The starting design is an antibody Fv set against a carboxymuconolactone decarboxylase family protein from Pseudomonadota, with both chains touching a surface of helices and loops. Every structure and outcome here is computed, and none comes from a binding measurement.

Target: MKEELAEGARVYAELRGKARATQMQELAHGIGAEAVIAGLSLEFIFGKVWSRDGLDRKHRSLVTIAVLVALRQTSELQNHFRIGLTNGLTQAEIEEAIVQTAPYAGFPAAWTAAQAFVNLTQDRSNTSDKDAGD

Starting design: VH: QVQLVQSGAEVKKPGASVKVSCKASGYTFTYGYMHWVRQAPGQGLEWVGWINLYDGDTFYAQKFRGRVTMTRDTSISTAYMELSRLRSDDTAVYYCARGIGFSFDEDNFYWGRGTLVTVSS VL: QAVLTQPPSVSGAPGQRVTISCTGSSSYVLEEDDAHWYQQLPGTAPKLLIYGDDDRASGVPDRFSGSKSGTSASLAITGLQAEDEADYYCQSYDIIGQALVFGGGTQLTVL

Here is the predicted structure of the unmutated complex.
């Protein structure tokens, strides 16, 4: 087993949980482009970038969210909203980060990100969200 | 190996405050969360809140907001939970539990052995 | 606030199989996050049994197993032994509410 793959999986588990890290590792052992991308993602993104000490994970999430807003990568943005909350960003902080991107990424990108965050935080079966201020 | 050593049992009167400590050893304190969980006699586990050990940000369960304060001292690898205006129904064992992010596997999530706080007149 | 619901008690004879259910009040508790299971003996801290829905902690026999489907998780114990008599808690994380969520606990009795 490659040391870089194992390190990447460990870091990914800290961000998204053991079950998803195991699934990514299993995917990386397959064949085809998806398997290659999964393996490279574990080794490089998580094993070499997210593992660095120079910036804490809460702030790394802010940078990542801002870039994904600007690039209009809504599916991956949803993933990083979850990672950001896991890394200790509050819902209010994520909302302010989205607002902060509007002057620089453009209002349509910020609108799309804001809607994606509302969709994430709104429980489709729950009628009592936002009952406490954060 | 990672260990969480909690302060000793406390007996308090109603209206007082208690401050429980949780000292981490065996690995780096710098990143992660300290959760506090309590268990009243014969009852289940109840989450009190967390403190982000890196920046000191806190988040408390609604039931405890206004009465609980969580702090940490990174120089001695110690987290604290203070509960004020104690009532008899605050009698419980208070556990600290350390996590890195919210990964709950055995390598990333550890429990202290608990601190009994008894509130009686 | 998210809730995890467990039966208050289950029982079984030695050698039998028992299961303990854990049902989430919303999709954000179990459907979006892993389920974890703890064993608690009287007077001790909870001990991790299962994490990541179905991964056994070190030293846990393979007669303990976990599974999850939708908003429901299950702990199964086969080959039941007297030493398995304990309280069992499911636990998850509510990502949106940023809170640990524990089930109410299940008391397992071995007859």
């Amino acid at each position: 087993m490659k040391e870089e793959l194992a390190e990447g999986a460990r870091v990914y588990a800290e961000l998204r949980g053991k079950a998803r890290a195991t699934q990514m590792q299993e995917l990386a052992h397959g064949i085809g482009a998806e398997a290659v991308i999964a393996g490279l993602s574990l080794e490089f993104i998580f094993g070499k970038v997210w593992s660095r000490d120079g910036l804490d994970r809460k702030h790394r999430s802010l940078v990542t969210i801002a870039v994904l807003v600007a690039l209009r990568q809504t599916s991956e943005l949803q993933n990083h909203f979850r990672i950001g909350l896991t890394n200790g960003l509050t819902q209010a902080e994520i909302e302010e980060a989205i607002v902060q991107t509007a002057p620089y990424a453009g209002f349509p990108a910020a609108w799309t990100a804001a809607q994606a965050f509302v969709n994430l935080t709104q429980d489709r079966s729950n009628t009592s969200d936002k009952d406490a201020g954060d | 190996q990672v260990q969480l050593v909690q302060s000793g049992a406390e007996v308090k009167k109603p209206g007082a405050s208690v401050k429980v400590s949780c000292k981490a050893s065996g690995y780096t304190f710098t990143y992660g969360y300290m959760h506090w969980v309590r268990q009243a006699p014969g009852q289940g586990l109840e989450w009190v809140g967390w403190i982000n050990l890196y920046d000191g940000d806190t988040f408390y369960a609604q039931k405890f907001r206004g009465r609980v304060t969580m702090t940490r001292d990174t120089s001695i690898s110690t987290a604290y939970m203070e509960l004020s205006r104690l009532r008899s129904d605050d009698t419980a064992v208070y556990y600290c539990a350390r996590g890195i992010g919210f990964s709950f596997d055995e390598d990333n999530f550890y429990w202290g052995r608990g601190t009994l706080v008894t509130v009686s007149s | 606030q998210a809730v995890l619901t467990q039966p208050p008690s289950v029982s079984g004879a030695p050698g039998q199989r028992v299961t303990i259910s854990c049902t989430g009040s919303s999709s954000y508790v179990l459907e979006e996050d892993d389920a974890h299971w703890y064993q608690q003996l009287p007077g001790t801290a909870p001990k991790l049994l299962i994490y990541g829905d179905d991964d056994r902690a070190s030293g846990v026999p393979d007669r303990f197993s976990g599974s999850k489907s939708g908003t429901s998780a299950s702990l199964a114990i086969t080959g039941l032994q007297a030493e398995d008599e304990a309280d069992y808690y499911c636990q998850s994380y509510d990502i949106i509410g940023q809170a640990l969520v524990f089930g109410g606990g299940t008391q397992l009795t071995v007859l």

Binder residues carry H: (heavy) or L: (light), and target residues have no prefix. Numbering runs sequentially along each chain, without an antibody scheme.

In the heavy chain, H:I100 and H:S103 rest against E14, while H:D55 and H:D57 form salt bridges with K58. In the light chain, L:E32 pairs with R82 and L:D55 with K18, and CDR-L3 lies across L85 and L120. Each mutant is made from and compared with the reference, the best design so far.

## Mutant 1

Q: H:Y31 in CDR-H1 has no steady target contact. What does H:Y31F do?

A: The ranking is about the same, and the reference stays. Phenylalanine finds no partner either, so the hydroxyl seems to matter little in this pose.

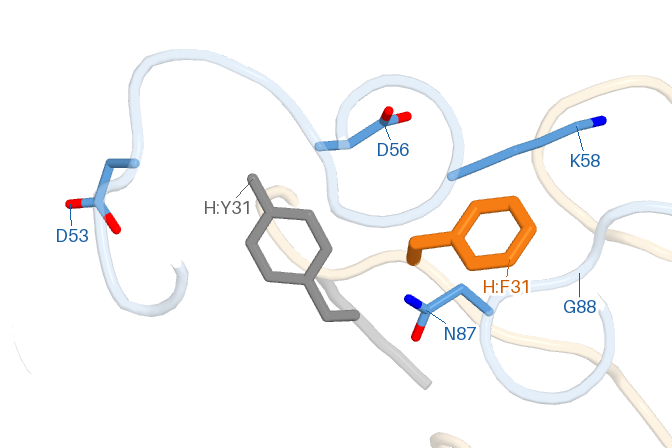
H:Y31F is shown near D56, K58 and N87, with the old side chain gray, the new one orange and target residues blue. These views use one predicted model apiece and draw its polar contacts as dashes; the description keeps to bonds found in a majority of the models.

## Mutant 2

Q: H:F102 in CDR-H3 leans against T86. What happens with H:F102A?

A: It ranks better and becomes the reference. Alanine only grazes T86, and the pose shifts: L:Y28 gains a hydrogen bond to the D123 backbone, while some contacts with G88, L85 and L120 go. The ring may have kept the binder from settling.

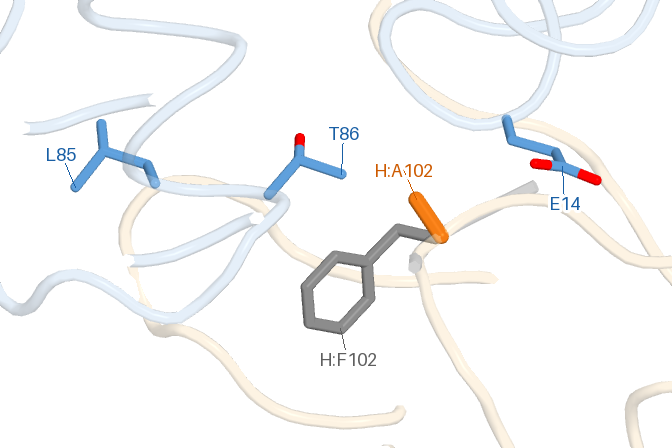
H:F102A with E14, L85 and T86.

## Mutant 3

Q: H:D55 in CDR-H2 pairs with K58. How does the longer acid of H:D55E fare?

A: It ranks about level and is not kept. Glutamate holds the salt bridge and adds packing and a hydrogen bond with H59, but lies near the negative D56. Gain and repulsion may cancel.

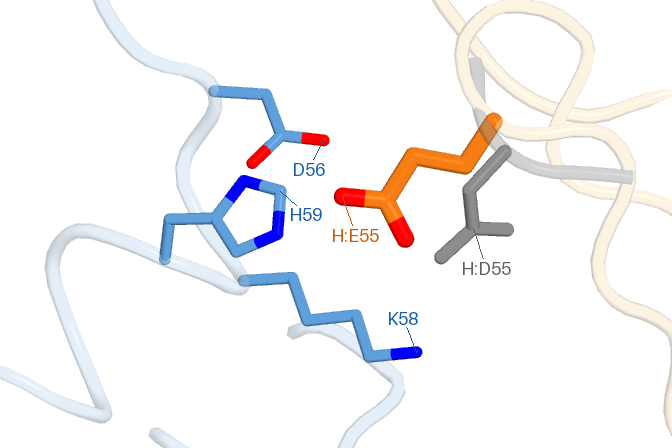
H:D55E with D56, K58 and H59.

## Mutant 4

Q: L:D53 in CDR-L2 brushes K18 and A19, and L:D94 in CDR-L3 has no lasting contact. What follows from L:D53N/L:D94E?

A: The modelled interface improves greatly, and both replacements enter the reference. L:E94 forms a salt bridge with R124, whereas L:N53 merely skims A19. In the shifted pose, H:I100 meets E14 and H:Y33 gains bonds to the T86 and G88 backbone. Glutamate's longer reach is a plausible cause, though neither replacement is tested alone.

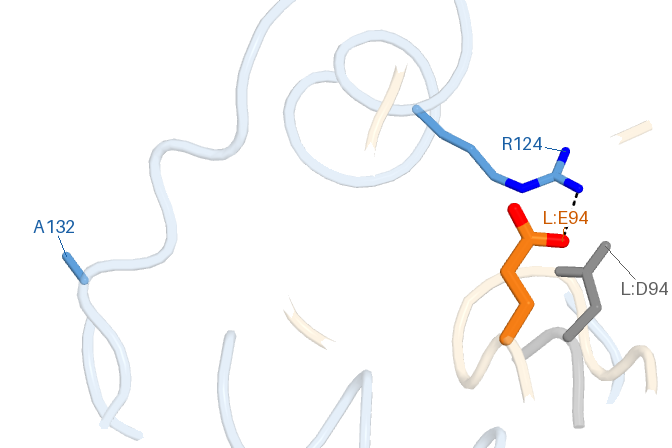
L:D94E with R124 and A132.

## Mutant 5

Q: H:D57 in CDR-H2 pairs with K58 but sits near the acidic E93. L:Y28 in CDR-L1 lies against R124 and hydrogen-bonds to it. What does H:D57S/L:Y28N do?

A: The ranking hardly moves, so the reference stands. Serine makes only faint contact with K58, as does asparagine with D123 and R124. The lost interactions may be dispensable, or offset by relief from repulsion with E93.

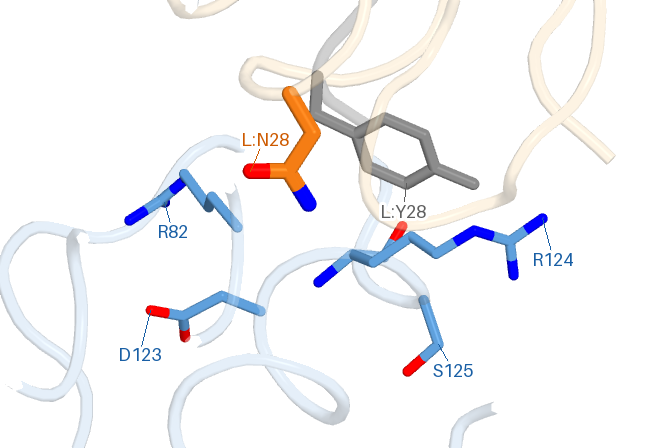
L:Y28N with R82, D123 and R124.

## Mutant 6

Q: The backbone of H:A102 now hydrogen-bonds to that of E14. What if H:A102F restores the ring?

A: This mutant ranks far worse, and alanine stays. Phenylalanine keeps the backbone bond and meets R16 and G17, but packing is lost between H:I100 and E14, L:I95 and R16, and L:Y28 and R124. Its bulk probably disturbs the surrounding fit.

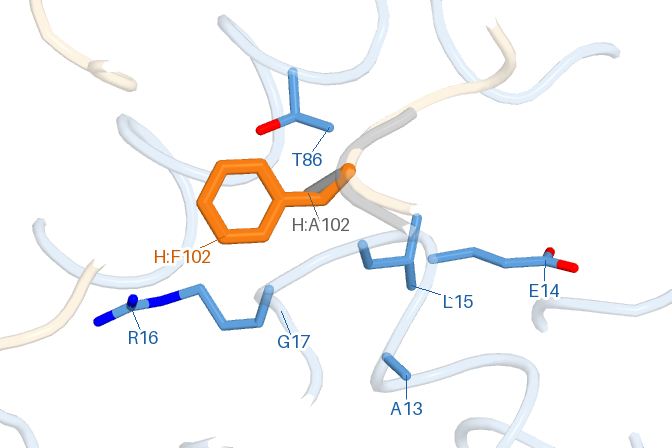
H:A102F with E14, R16, G17 and T86.

## Mutant 7

Q: H:Y54 in CDR-H2 rests on D56. L:E32 in CDR-L1 pairs with R82, close to the acidic D129 and D131. How does H:Y54W/L:E32R compare?

A: The modelled interface deteriorates sharply, and neither replacement is kept. Tryptophan still lies against D56 and adds a hydrogen bond to it, while arginine puts a positive charge beside R82. The charge reversal is the likelier cause, although the pair does not isolate it.

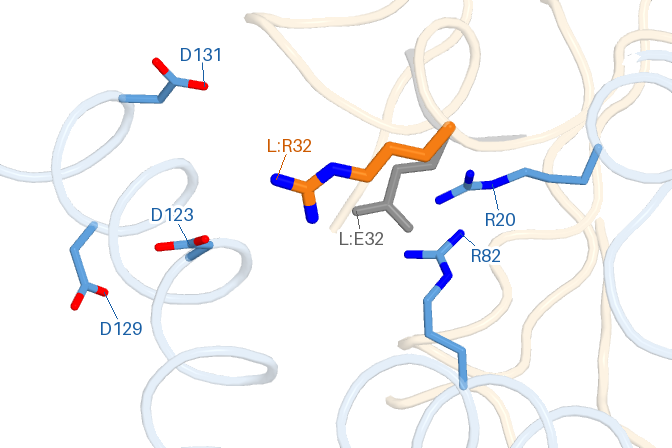
L:E32R with R20, R82, D129 and D131.

## Mutant 8

Q: H:G101 in CDR-H3 lightly touches E14 and T86. What happens when H:G101L gives it a side chain?

A: It ranks much worse, so glycine remains. Leucine only grazes T86, and the pose moves, taking H:I100 and H:S103 off E14 even as L:E32 gains salt bridges to R16 and R20. The loop probably needs glycine's small size or backbone freedom.

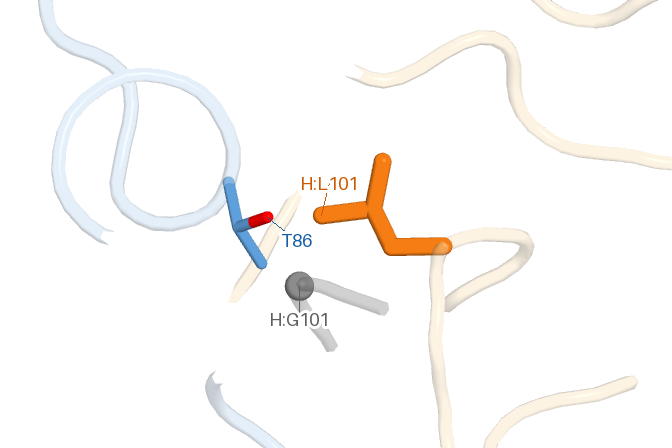
H:G101L with T86, the old binder laid onto the new pose.

## Mutant 9

Q: H:I100 in CDR-H3 sits against E14. What is the effect of H:I100Y?

A: A large deterioration of the modelled interface leaves the reference in place. Tyrosine scarcely contacts E14 or T86, H:A102 loses its backbone bond to E14, and L:I95 leaves R16. The long ring apparently cannot fit where the compact isoleucine does.

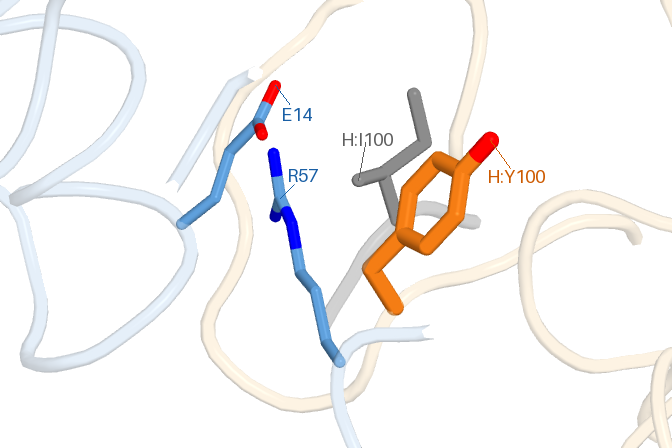
H:I100Y with E14 and R57.

## Mutant 10

Q: L:E32 has R82 as its partner and D129 and D131 as like-charged neighbours. What does L:E32K do?

A: It ranks far worse and is dropped. No reliable pose emerges, so no new contacts can be read. Together with the arginine mutant, this suggests that the target's basic residues matter more here than its acids.

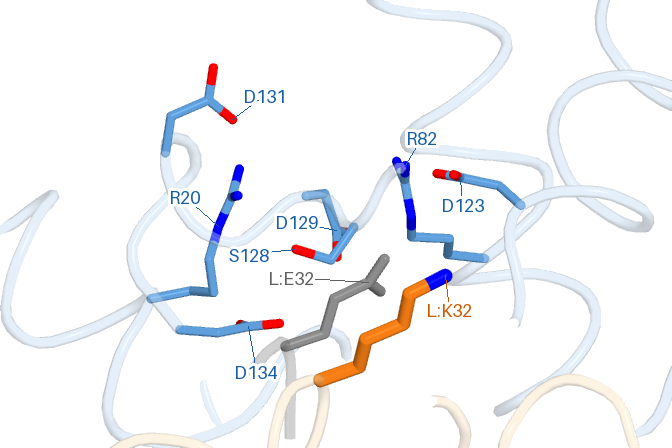
L:E32K with R20, R82, D129 and D131.

## Mutant 11

Q: L:Y28 contacts R124. L:Q98 in CDR-L3 lies against L85 and hydrogen-bonds to the backbone of L85 and L89. How does L:Y28N/L:Q98N fare?

A: The modelled interface deteriorates greatly, and the pair is discarded. In a shifted pose, L:N28 bonds to the D123 backbone and L:N98 retains only the bond to L85. Since L:Y28N is tolerated in mutant 5, suspicion falls on L:N98, probably too short to span both backbone sites.

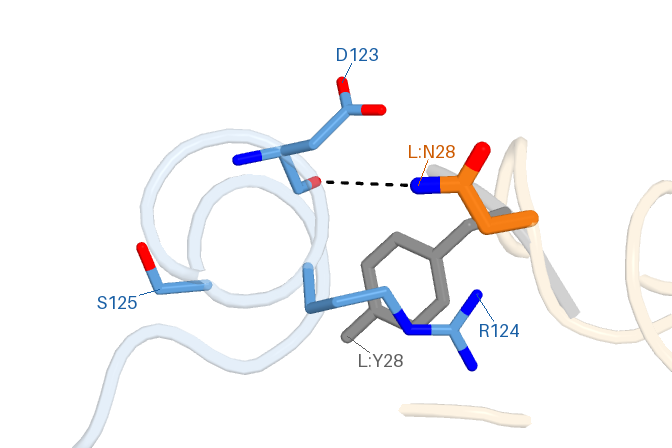
L:Y28N with D123, R124 and S125.

## Mutant 12

Q: H:A102 bonds to the E14 backbone, and L:I95 in CDR-L3 lies against R16 and R82. What comes of H:A102F/L:I95H?

A: The pair ranks far worse and is not carried forward. Histidine packs and hydrogen-bonds with R82 but leaves R16. The pose shifts, phenylalanine moves onto T86, and both it and H:I100 lose their hold on E14. H:A102F is very costly alone, so histidine's share is unclear.

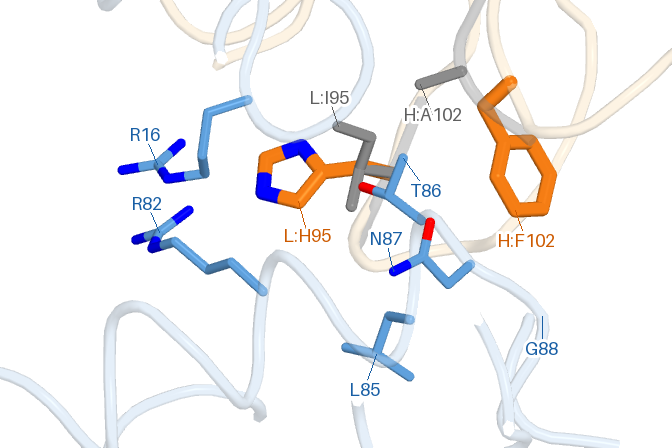
H:A102F/L:I95H with R16, R82 and T86, the old binder laid onto the new pose.

## Mutant 13

Q: H:Y33 in CDR-H1 hydrogen-bonds to the backbone of T86, N87 and G88. What happens when H:Y33F removes its hydroxyl?

A: The modelled interface improves, making this the new reference. Phenylalanine lies against N87 and G88 without those bonds. The contacts alone do not explain the gain; perhaps the bonds did not repay the cost of taking the hydroxyl out of water.

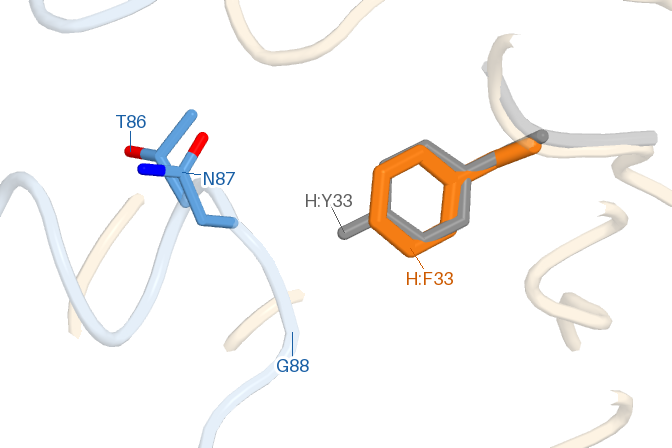
H:Y33F with T86, N87 and G88.

## Mutant 14

Q: H:Y31 now hydrogen-bonds to R57, and L:Q98 still spans L85 and L89. What does H:Y31K/L:Q98W do?

A: It ranks much worse, and the reference holds. The pose is too uncertain to supply contacts. Lysine could repel R57, and tryptophan cannot reproduce glutamine's amide bonding, but their effects cannot be separated.

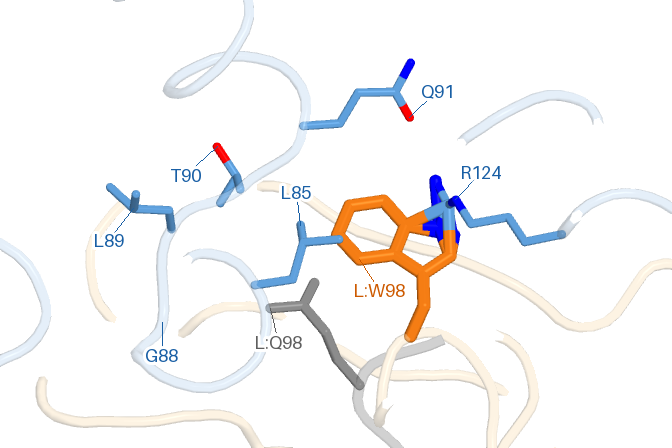
L:Q98W with L85, G88, L89 and Q91.

## Mutant 15

Q: L:Q98 offers its amide to the L85 and L89 backbone. How does L:Q98F compare?

A: Glutamine stays, as the mutant ranks far worse. It has no dependable pose. A ring unable to hydrogen-bond would probably leave the target backbone unsatisfied, and the asparagine mutant suggests that length matters too.

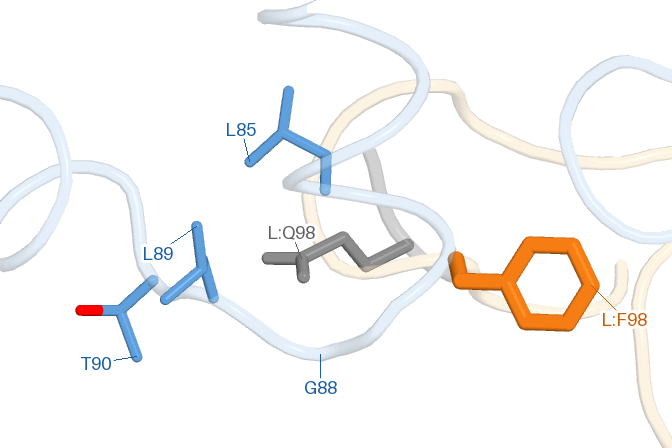
L:Q98F with L85, G88, L89 and T90, the mutant laid onto the earlier design's pose.

## Mutant 16

Q: H:A102 bonds to the E14 backbone and now also rests on R16. What follows from H:A102I?

A: The modelled interface deteriorates steeply, and alanine is retained. Isoleucine keeps the bond and touches L15, R16, G17 and T86, so lost contacts do not explain the result. Crowding is a reasonable inference, consistent with phenylalanine's record here.

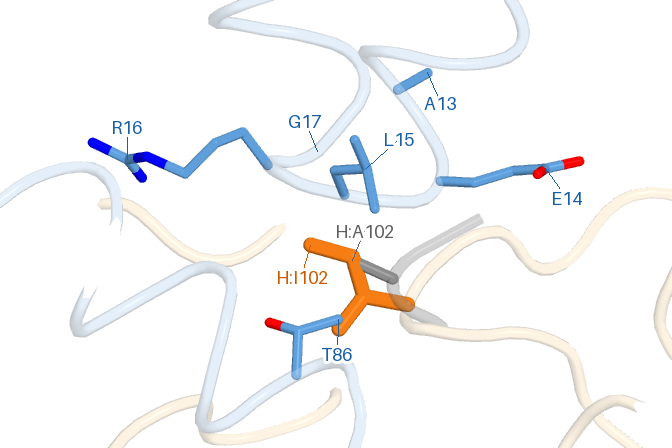
H:A102I with E14, L15, R16, G17 and T86.

## Mutant 17

Q: H:D55 pairs with K58, and H:G101 skims E14 and T86. What does H:D55Y/H:G101L do?

A: It ranks far worse, leaving the reference unchanged. Tyrosine has no steady partner, and leucine only brushes T86 and G88. As the pose shifts, H:Y54 leaves D56, and H:I100 and H:A102 lose E14. H:G101L alone does great damage, so the cost of the missing salt bridge is unknown.

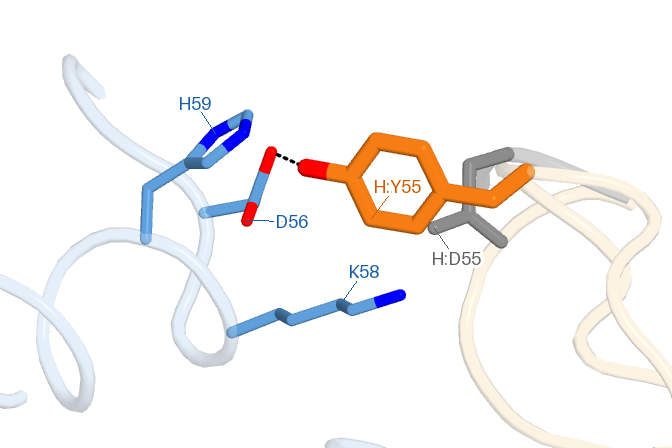
H:D55Y with D56, K58 and H59.

## The resulting design

The overall best is mutant 13, which carries H:Y33F/H:F102A/L:D53N/L:D94E. It ranks far better than the start, and its interface is predicted with confidence.

Final design: VH: QVQLVQSGAEVKKPGASVKVSCKASGYTFTYGFMHWVRQAPGQGLEWVGWINLYDGDTFYAQKFRGRVTMTRDTSISTAYMELSRLRSDDTAVYYCARGIGASFDEDNFYWGRGTLVTVSS VL: QAVLTQPPSVSGAPGQRVTISCTGSSSYVLEEDDAHWYQQLPGTAPKLLIYGNDDRASGVPDRFSGSKSGTSASLAITGLQAEDEADYYCQSYEIIGQALVFGGGTQLTVL

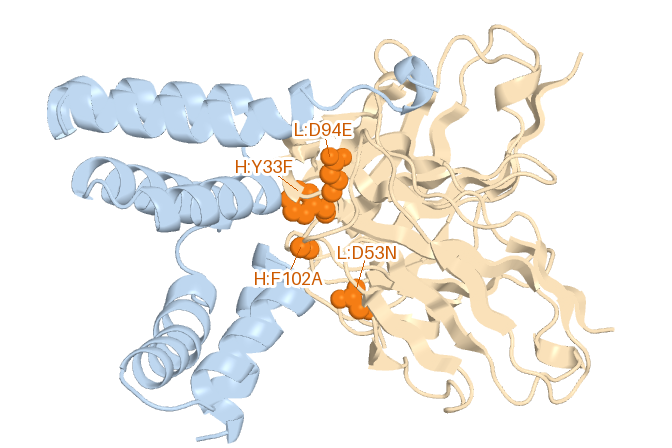
The whole final complex, with the target pale blue, the binder pale orange and the side chains that differ from the start as orange spheres.

## What this target wants

Against E14 and R16, the predictions favor a compact CDR-H3: isoleucine at H:100, glycine at H:101 and alanine at H:102. Larger residues at these positions rank worse, even when they add contacts. Along L85 to L89, they favor a plain aromatic ring at H:33 and glutamine at L:98, whose amide reaches the backbone at both ends of that stretch.

The target's basic residues are met by acids. L:E32 pairs with R16 in the final model and R82 earlier, L:D54 and L:D55 with K18, and H:D55 and H:D57 with K58. L:E94 reaches R124, although its benefit is seen only together with L:D53N. H:Y31F, H:D55E and H:D57S/L:Y28N are about neutral in the designs where they are tried.

For predicted binding, the things to avoid are added bulk at H:100 to H:102, a positive charge at L:32, and an aromatic or probably a shorter side chain at L:98.